User: What is the target, and where does the binder sit on it?

Reply: It is a protein adenylyltransferase, or possibly one domain of it, from an unclassified Candidatus Micrarchaeota archaeon. The site spans the N-terminus and first helix, a nearby strand and turn, and the C-terminal strand.

User: Here is the target: MKGRVGSLLKRIVSFLVANGACEVKLFGSYARGQQRKGSDVDLLVEFKGRKSLLEVVGLENRLAEKFGIKIELLSEEALSPYLRESVLKEAKVLL

And here is the starting nanobody: QVQLAESGGGLVQPGGSLRLSCSASGGTLDPLDMGWYRQAPGKQRELVASIDMIYGIDTNYADSVKGRFTISRDNVEKRVYLEMNNLKPEDTAVYYCNADLVFSSYWGQGTQVTVSS

Backbone model:
Amino acid sequence: MKGRVGSLLKRIVSFLVANGACEVKLFGSYARGQQRKGSDVDLLVEFKGRKSLLEVVGLENRLAEKFGIKIELLSEEALSPYLRESVLKEAKVLL
Amino acid sequence: QVQLAESGGGLVQPGGSLRLSCSASGGTLDPLDMGWYRQAPGKQRELVASIDMIYGIDTNYADSVKGRFTISRDNVEKRVYLEMNNLKPEDTAVYYCNADLVFSSYWGQGTQVTVSS
């Protein structure tokens, strides 16, 4: 079986696709290889249709319940303008 | 679409060394893992070594190659290497590069490695 991070990301992205995601990018400590015990998985996600903040928080809660780790879902627009370029440069495009 | 280009195969004597290289191009998606499989005549394709492309700290090796083969990756490019040392006739096979994405898997054309006196 291939690496544990890759297997985890496949399962997470599959869940998100089932819930309408059309783009998924990994950023933050996992994208830089600097994750530590308890690190969040940080994802930039775009959905085919609109999702309310409540729907996104609901997805985050379901992800945390299913996978036992905190998974943050952000849009590119939610990124600070000062951080957006650097985050996108480091991001790994998963979907 | 992701395209994989392999190089470095050939004929070598037992105890010799080879270095395989594979590069991924043409796609917009980042692979989760890359690695090498091999297939000898009459046998099933088997994993030789794989490496996590997200960070590169998770590696897997077939038991038969542990201590002799080393997989590594280029930090900047989507490229992986397989250093094969102390080669044995049993390592003779076609070696295929593989890239594993979330919903798809891509394979190279294969490169022949022959270990013979």
């Amino acid at each position: 079986m291939k690496g544990r991070v890759g297997s985890l990301l496949k399962r997470i992205v599959s869940f998100l696709v089932a819930n309408g995601a059309c783009e998924v990018k990994l950023f933050g400590s996992y994208a830089r290889g600097q994750q530590r015990k308890g690190s969040d998985v940080d994802l930039l996600v775009e959905f085919k249709g609109r999702k309310s903040l409540l729907e996104v928080v609901g997805l985050e809660n379901r992800l945390a319940e299913k996978f036992g780790i905190k998974i943050e879902l952000l849009s590119e627009e939610a990124l600070s303008p000062y951080l957006r370029e650097s985050v996108l440069k480091e991001a790994k495009v998963l979907l | 679409q992701v395209q994989l280009a392999e190089s470095g195969g050939g004929l070598v004597q037992p105890g010799g060394s080879l270095r395989l290289s594979c590069s991924a191009s043409g796609g917009t998606l980042d692979p989760l893992d890359m690695g090498w499989y091999r297939q000898a005549p009459g046998k099933q394709r088997e994993l030789v070594a794989s490496i996590d492309m997200i960070y590169g700290i998770d590696t897997n090796y077939a038991d038969s190659v542990k201590g002799r083969f080393t997989i590594s990756r280029d930090n900047v490019e989507k490229r992986v290497y397989l250093e094969m040392n102390n080669l044995k006739p049993e390592d003779t096979a076609v070696y295929y590069c593989n890239a594993d994405l979330v919903f798809s898997s891509y394979w190279g054309q294969g490169t022949q490695v022959t270990v013979s006196s």

How do they meet?

Reply: Every structure and outcome here is a computed prediction, with no lab measurement behind it. Numbering is sequential along each chain, with no antibody scheme.

In the binder's CDR1, D30 pairs backbone to backbone with target V93, and L32 rests on target G6, L9 and K10. In CDR2, I54 sits among target V5, L9, L26 and K92, while Y55 hydrogen-bonds to the target backbone at G33. In CDR3, D100 forms a salt bridge with target K10, and V102 and F103 cover target V13, V17, L94 and L95. This design is the first incumbent, the best so far, on which each mutant is built and judged.

User: True or false: I54L, D58N and L101I together would favor binding.

Reply: False; they are predicted to disfavor it. The mutant has no reliable pose. Binder D58 and L101 only graze the target, whereas I54 is well enclosed, so leucine's different branching may fit poorly there. No swap is isolated, though.

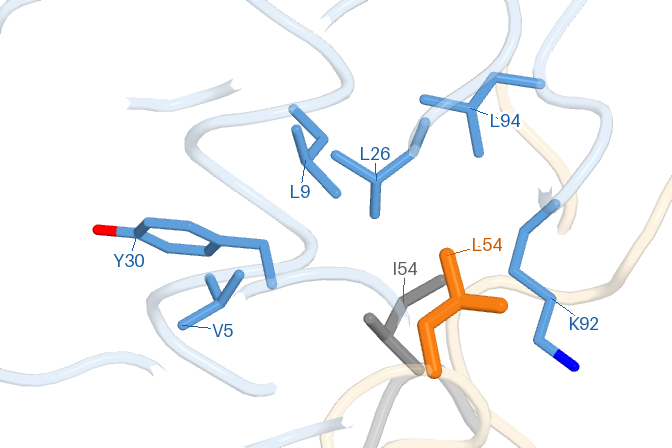
I54L near target V5, L9, L26 and K92, with the old side chain gray, the new one orange and target residues blue. Each close-up shows one of several predicted models, with close polar atoms joined by dashes; the text goes by what most predictions agree on, which may be fewer bonds.

User: Does L101V disrupt association?

Reply: No, predicted association is about the same, and the incumbent stays. Leucine and valine both just brush target K10, so this CDR3 side chain seems to contribute little.

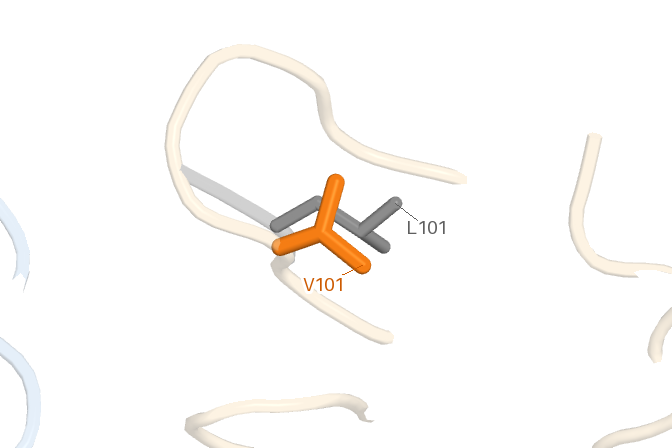
L101V, with no target residue near enough to draw.

User: Does the I54K mutant lose or gain affinity?

Reply: It loses a great deal of predicted affinity, and no dependable pose remains. Isoleucine nestles against target V5, L9 and L26. Lysine would bring a charge into that greasy pocket, close to target K92, which plausibly explains the loss.

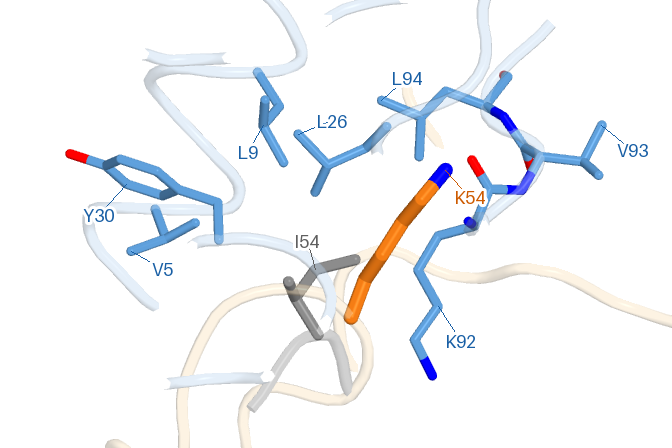
I54K overlaid on the earlier pose, near target V5, L9, L26 and K92.

User: Is the binder improved by D58R?

Reply: It appears not; modelled binding is far worse, with no settled pose. Binder D58 only skims target G3, R4 and V5. A long, positive arginine might crowd that stretch or be repelled by target K2 and R4.

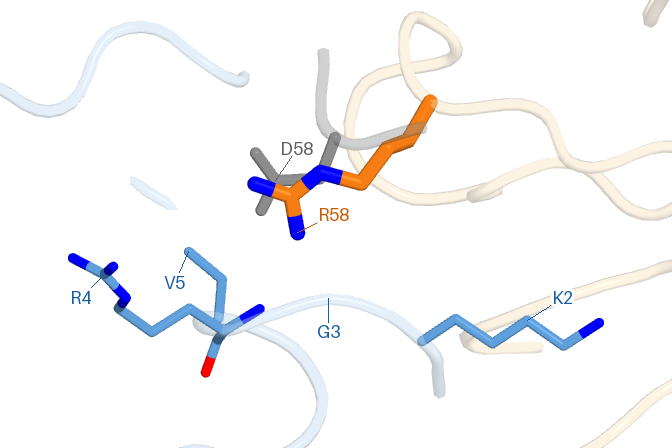
D58R beside target K2, G3, R4 and V5.

User: True or false: P31I, D100E and S105E would favor binding.

Reply: False; predicted binding is essentially unaffected, so none is kept. Binder positions 31 and 105 make no lasting contact before or after. E100 preserves the salt bridge to target K10, suggesting that either acid can serve, although binder L32 and I54 slip off target L9.

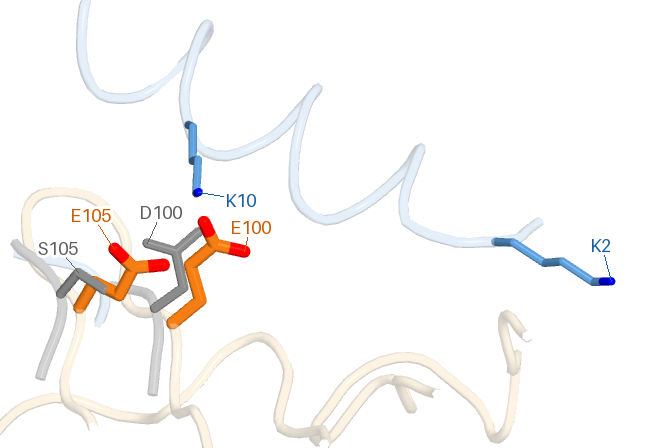
D100E and S105E, with target K2 and K10.

User: Does L32F disrupt association?

Reply: Yes, severely, according to the prediction. Binder L32 lies against the first helix at target G6, L9 and K10, and with phenylalanine the complex cannot be placed with confidence. The rigid ring is probably too bulky for that spot.

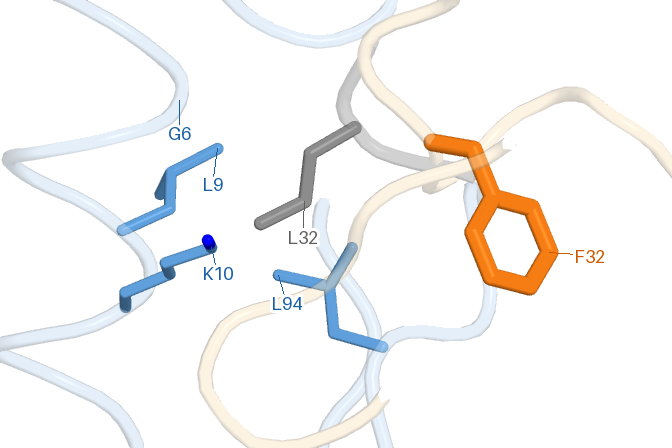
L32F overlaid on the earlier pose, near target G6, L9, K10 and L94.

User: With D30I, M53Q and D58Q, is affinity lost or gained?

Reply: Predicted affinity falls sharply, and the pose becomes uncertain. Binder M53 and D58 are peripheral, while D30 hydrogen-bonds to the backbone of target V93. Isoleucine could keep the backbone pairing but not a side-chain bond. That makes it a suspect, though either glutamine could also be responsible.

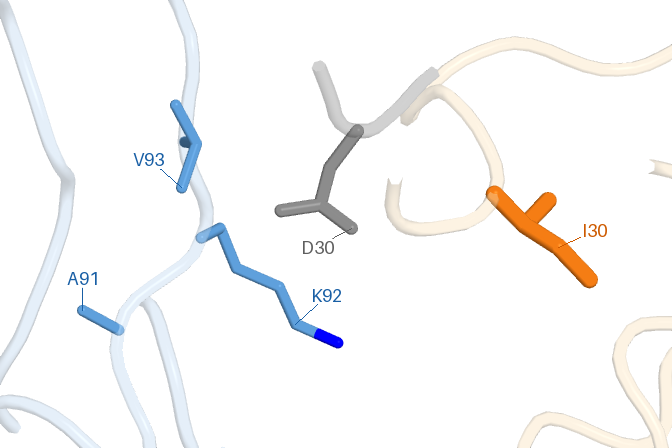
D30I overlaid on the earlier pose, beside target A91, K92 and V93.

User: Is the binder improved by I57R?

Reply: It appears so; predicted binding is better, and this mutant becomes the incumbent. Neither residue at this CDR2 position holds a steady contact, so the cause is unclear. Elsewhere, binder L29 gains target V93, L101 gains a backbone hydrogen bond to target K2, and the D100 salt bridge is now with K2 rather than K10.

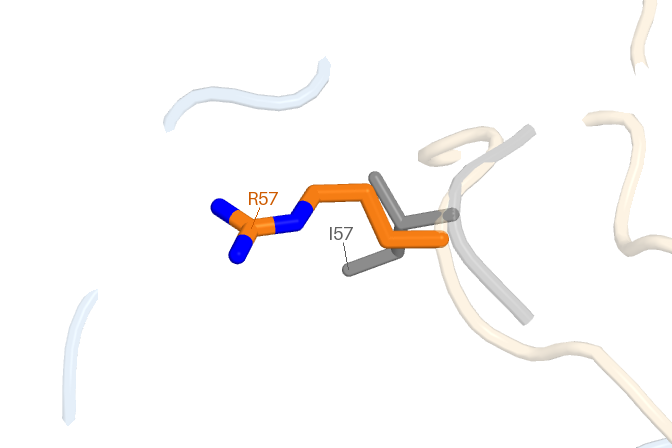
I57R, with no target residue within drawing range.

User: True or false: D100S, L101N and V102I would favor binding.

Reply: False; they are expected to disfavor it strongly, and no credible pose emerges. Serine removes the charge that pairs binder D100 with target K2, and isoleucine adds bulk where V102 meets target K10, V13 and L94. Either could matter, as could making L101 polar.

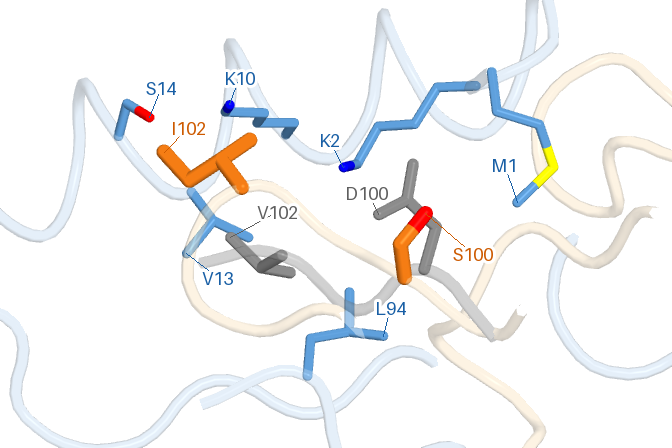
V102I and D100S overlaid on the earlier pose, near target K2, K10, V13 and L94.

User: Do I54Y, Y55F and N98I disrupt association?

Reply: Yes, predicted association is badly disrupted, and the pose shifts. Binder Y54 keeps target L9, L26 and K92 but loses V5. Lacking the hydroxyl, F55 leaves target G33 and Q35 for L8, L9, I12, Y30 and V41, while I98 loses touch with target M1. New hydrophobic contacts evidently need not mean a better fit.

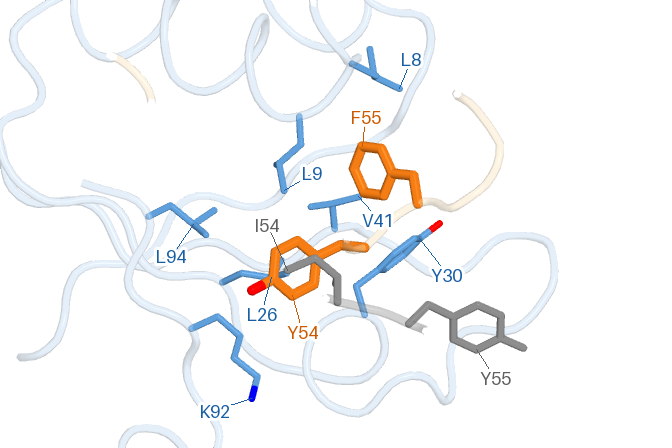
I54Y and Y55F among target L8, L9, L26, Y30 and V41.

User: Does the I54F, F103M and S104G mutant lose or gain affinity?

Reply: It gains predicted affinity, and all three swaps pass into the new incumbent. Binder F54 touches target L26, A31 and K92 and forms a backbone hydrogen bond with G33. M103 only brushes target L95, giving up phenylalanine's contacts with V13, S14 and V17, and position 104 stays clear of the target. A nonpolar ring may suit the pocket, but the credit belongs to the set.

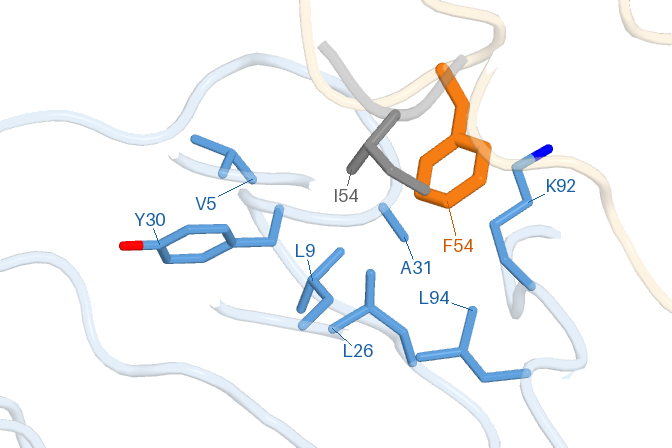
I54F near target L9, L26, A31 and K92.

User: Is the binder improved by F54L, Y55L and L101S?

Reply: It appears not; computed binding worsens greatly, leaving no trustworthy pose. CDR2 loses the ring lying against target L26, A31 and K92, along with the one on V5 and G6. Leucines may fill those spaces poorly, though the effect of L101S cannot be separated.

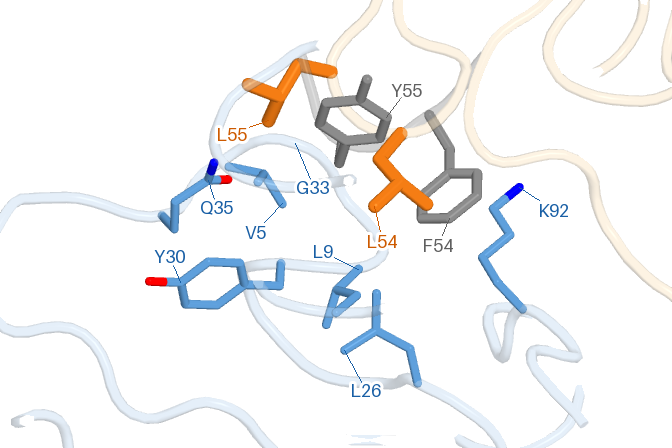
F54L and Y55L near target V5, L26, G33, Q35 and K92.

User: True or false: D30I, D100M and V102Y would favor binding.

Reply: False; predicted binding is much weaker, and the binder finds no clear placement. Methionine cannot replace the salt bridges from binder D100 to target K2 and K10. Tyrosine may overfill the space V102 occupies by target V13 and L94, and D30I again removes a polar side chain next to target V93. Any of these might contribute.

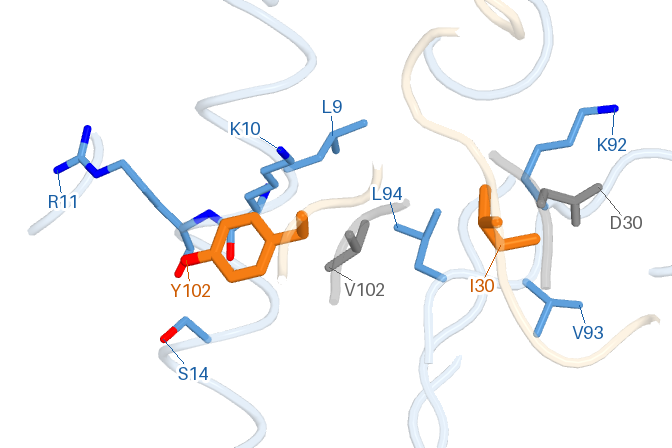
D30I and V102Y overlaid on the earlier pose, near target K10, K92, V93 and L94.

User: Does Y55F alone disrupt association?

Reply: Yes, the predicted disruption is large. Binder Y55 lies on target V5 and G6, with a backbone hydrogen bond to Q35. F55 touches V5 and G33 without that bond, and neighboring F54 loses its backbone bond to G33 while gaining one to K92. Only a hydroxyl is removed, so that polar group probably helps position the loop.

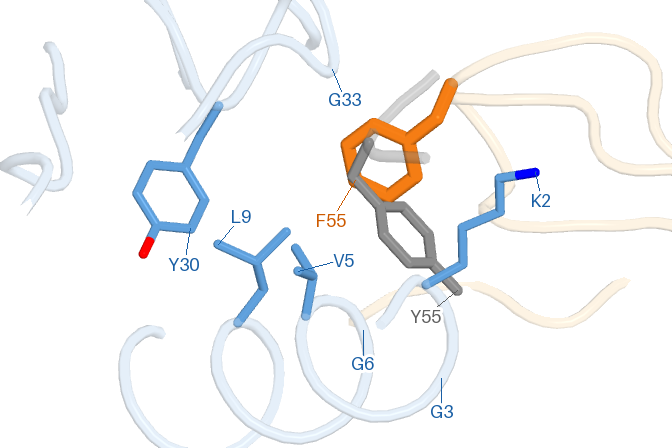
Y55F near target V5, G6, Y30 and G33.

User: Does D58G lose or gain affinity?

Reply: It gains affinity in the prediction and becomes the incumbent. Neither aspartate nor glycine touches the target steadily, so the effect looks indirect, with glycine perhaps letting CDR2 settle differently. Binder F54 trades target A31 and G33 for L9, L94 and a backbone hydrogen bond to K92. Y55 now bonds to the backbone of target Y30, and R57 to that of G33.

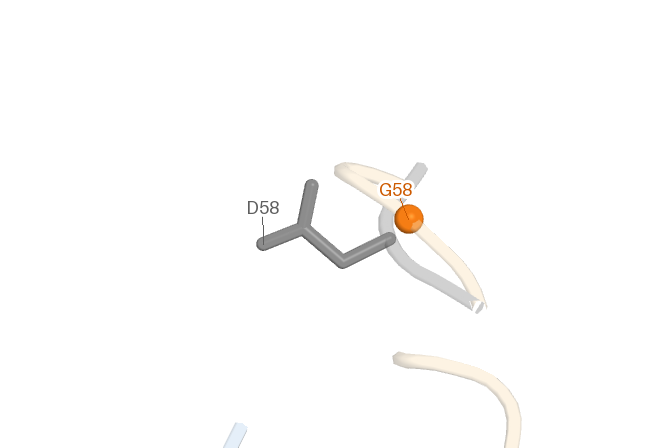
D58G with the old binder overlaid on the new pose and no target residue near enough to draw.

User: Is the binder improved by L32S, D33H and Y55H?

Reply: It appears not; expected binding drops steeply, with no convincing pose. Serine removes the hydrophobic side chain that binder L32 rests on target M1, and D33 was only grazing target K2. Histidine may be too short to copy Y55's bond to target Y30 and its contacts with M1, R32 and G33. The swaps cannot be judged individually.

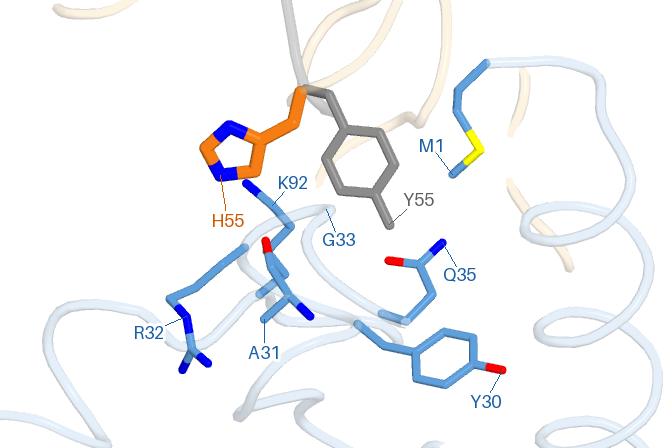
Y55H overlaid on the earlier pose, near target M1, Y30, R32 and G33.

User: True or false: F54I, Y55F and S105E would favor binding.

Reply: False; the prediction strongly disfavors them. Binder I54 retains only target K92, losing M1, L9, L26 and L94. F55 moves toward target V5 and L9 with no hydrogen bond to Y30, R57 lets go of target G33, and position 105 remains out of contact. This fits the earlier cost of Y55F, perhaps compounded by an emptier pocket.

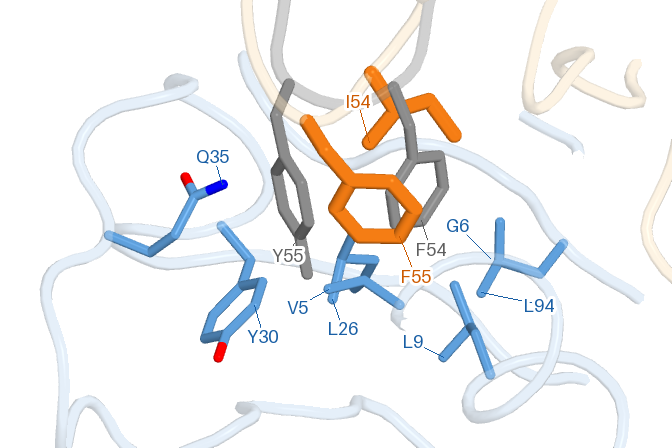
Y55F and F54I near target V5, L9, L26 and Y30, with the old binder overlaid on the new pose.

User: Do D30F, D33F and Y55D disrupt association?

Reply: No, predicted association is roughly unchanged, so the incumbent stays. The pose does shift. Binder F30 keeps the backbone pairing with target V93, F33 lies on target G6 and S7, and D55 touches target V5. Binder D52 gains hydrogen bonds to the backbone of target V5 and G6. These contacts may offset the lost bonds to target Y30, G33 and K92, so neither D30 nor Y55 is indispensable in every arrangement.

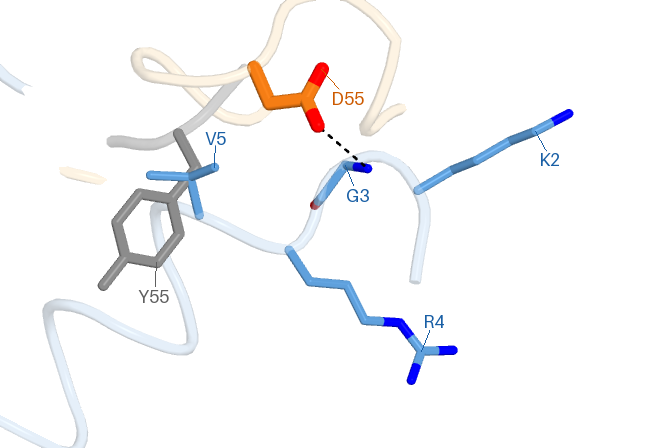
Y55D beside target K2, G3, R4 and V5, with the old binder overlaid on the new pose.

User: Which design is best overall?

Reply: The one carrying I54F, I57R, D58G, F103M and S104G. Its predicted binding is far better than the starting design's, and its interface is modelled with confidence.

Its sequence is: QVQLAESGGGLVQPGGSLRLSCSASGGTLDPLDMGWYRQAPGKQRELVASIDMFYGRGTNYADSVKGRFTISRDNVEKRVYLEMNNLKPEDTAVYYCNADLVMGSYWGQGTQVTVSS

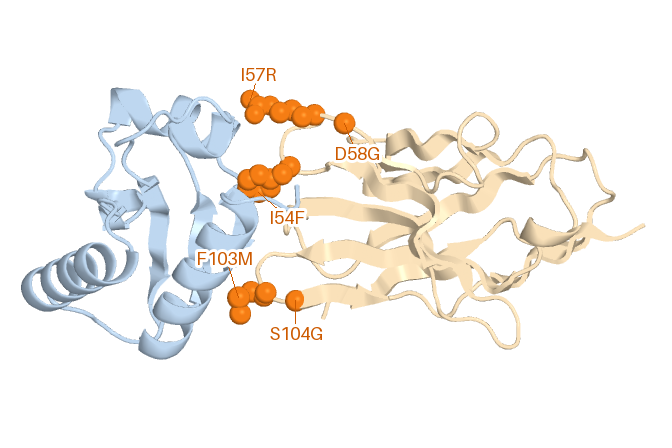
The whole final complex, with the target pale blue, the binder pale orange and side chains that differ from the start as orange spheres.

User: What does this target want from a binder?

Reply: The predictions favor hydrophobic packing bordered by hydrogen bonds to the target's backbone. In CDR2, that means phenylalanine at 54, against target M1, L9, L26, K92 and L94, and tyrosine at 55, bonding to target Y30. Arginine at 57 reaches target G33 in the final model, and glycine is favored at 58.

In CDR1, they favor backbone pairing between position 30 and target V93, with leucines at 29, on target V93 and L95, and at 32, on target M1. In CDR3, they favor an acid at 100 for target K10, a compact valine at 102 against target L9, V13 and L94, and a hydrophobic residue at 103 over target V13, V17 and L95.

The clearest swaps to avoid, each predicted to be very costly alone, are lysine at 54, phenylalanine at 32 or 55, and arginine at 58. Isoleucine at 30, leucine at 54, and losing the acid at 100 while enlarging 102 also look unfavorable, though that evidence comes only from combined swaps.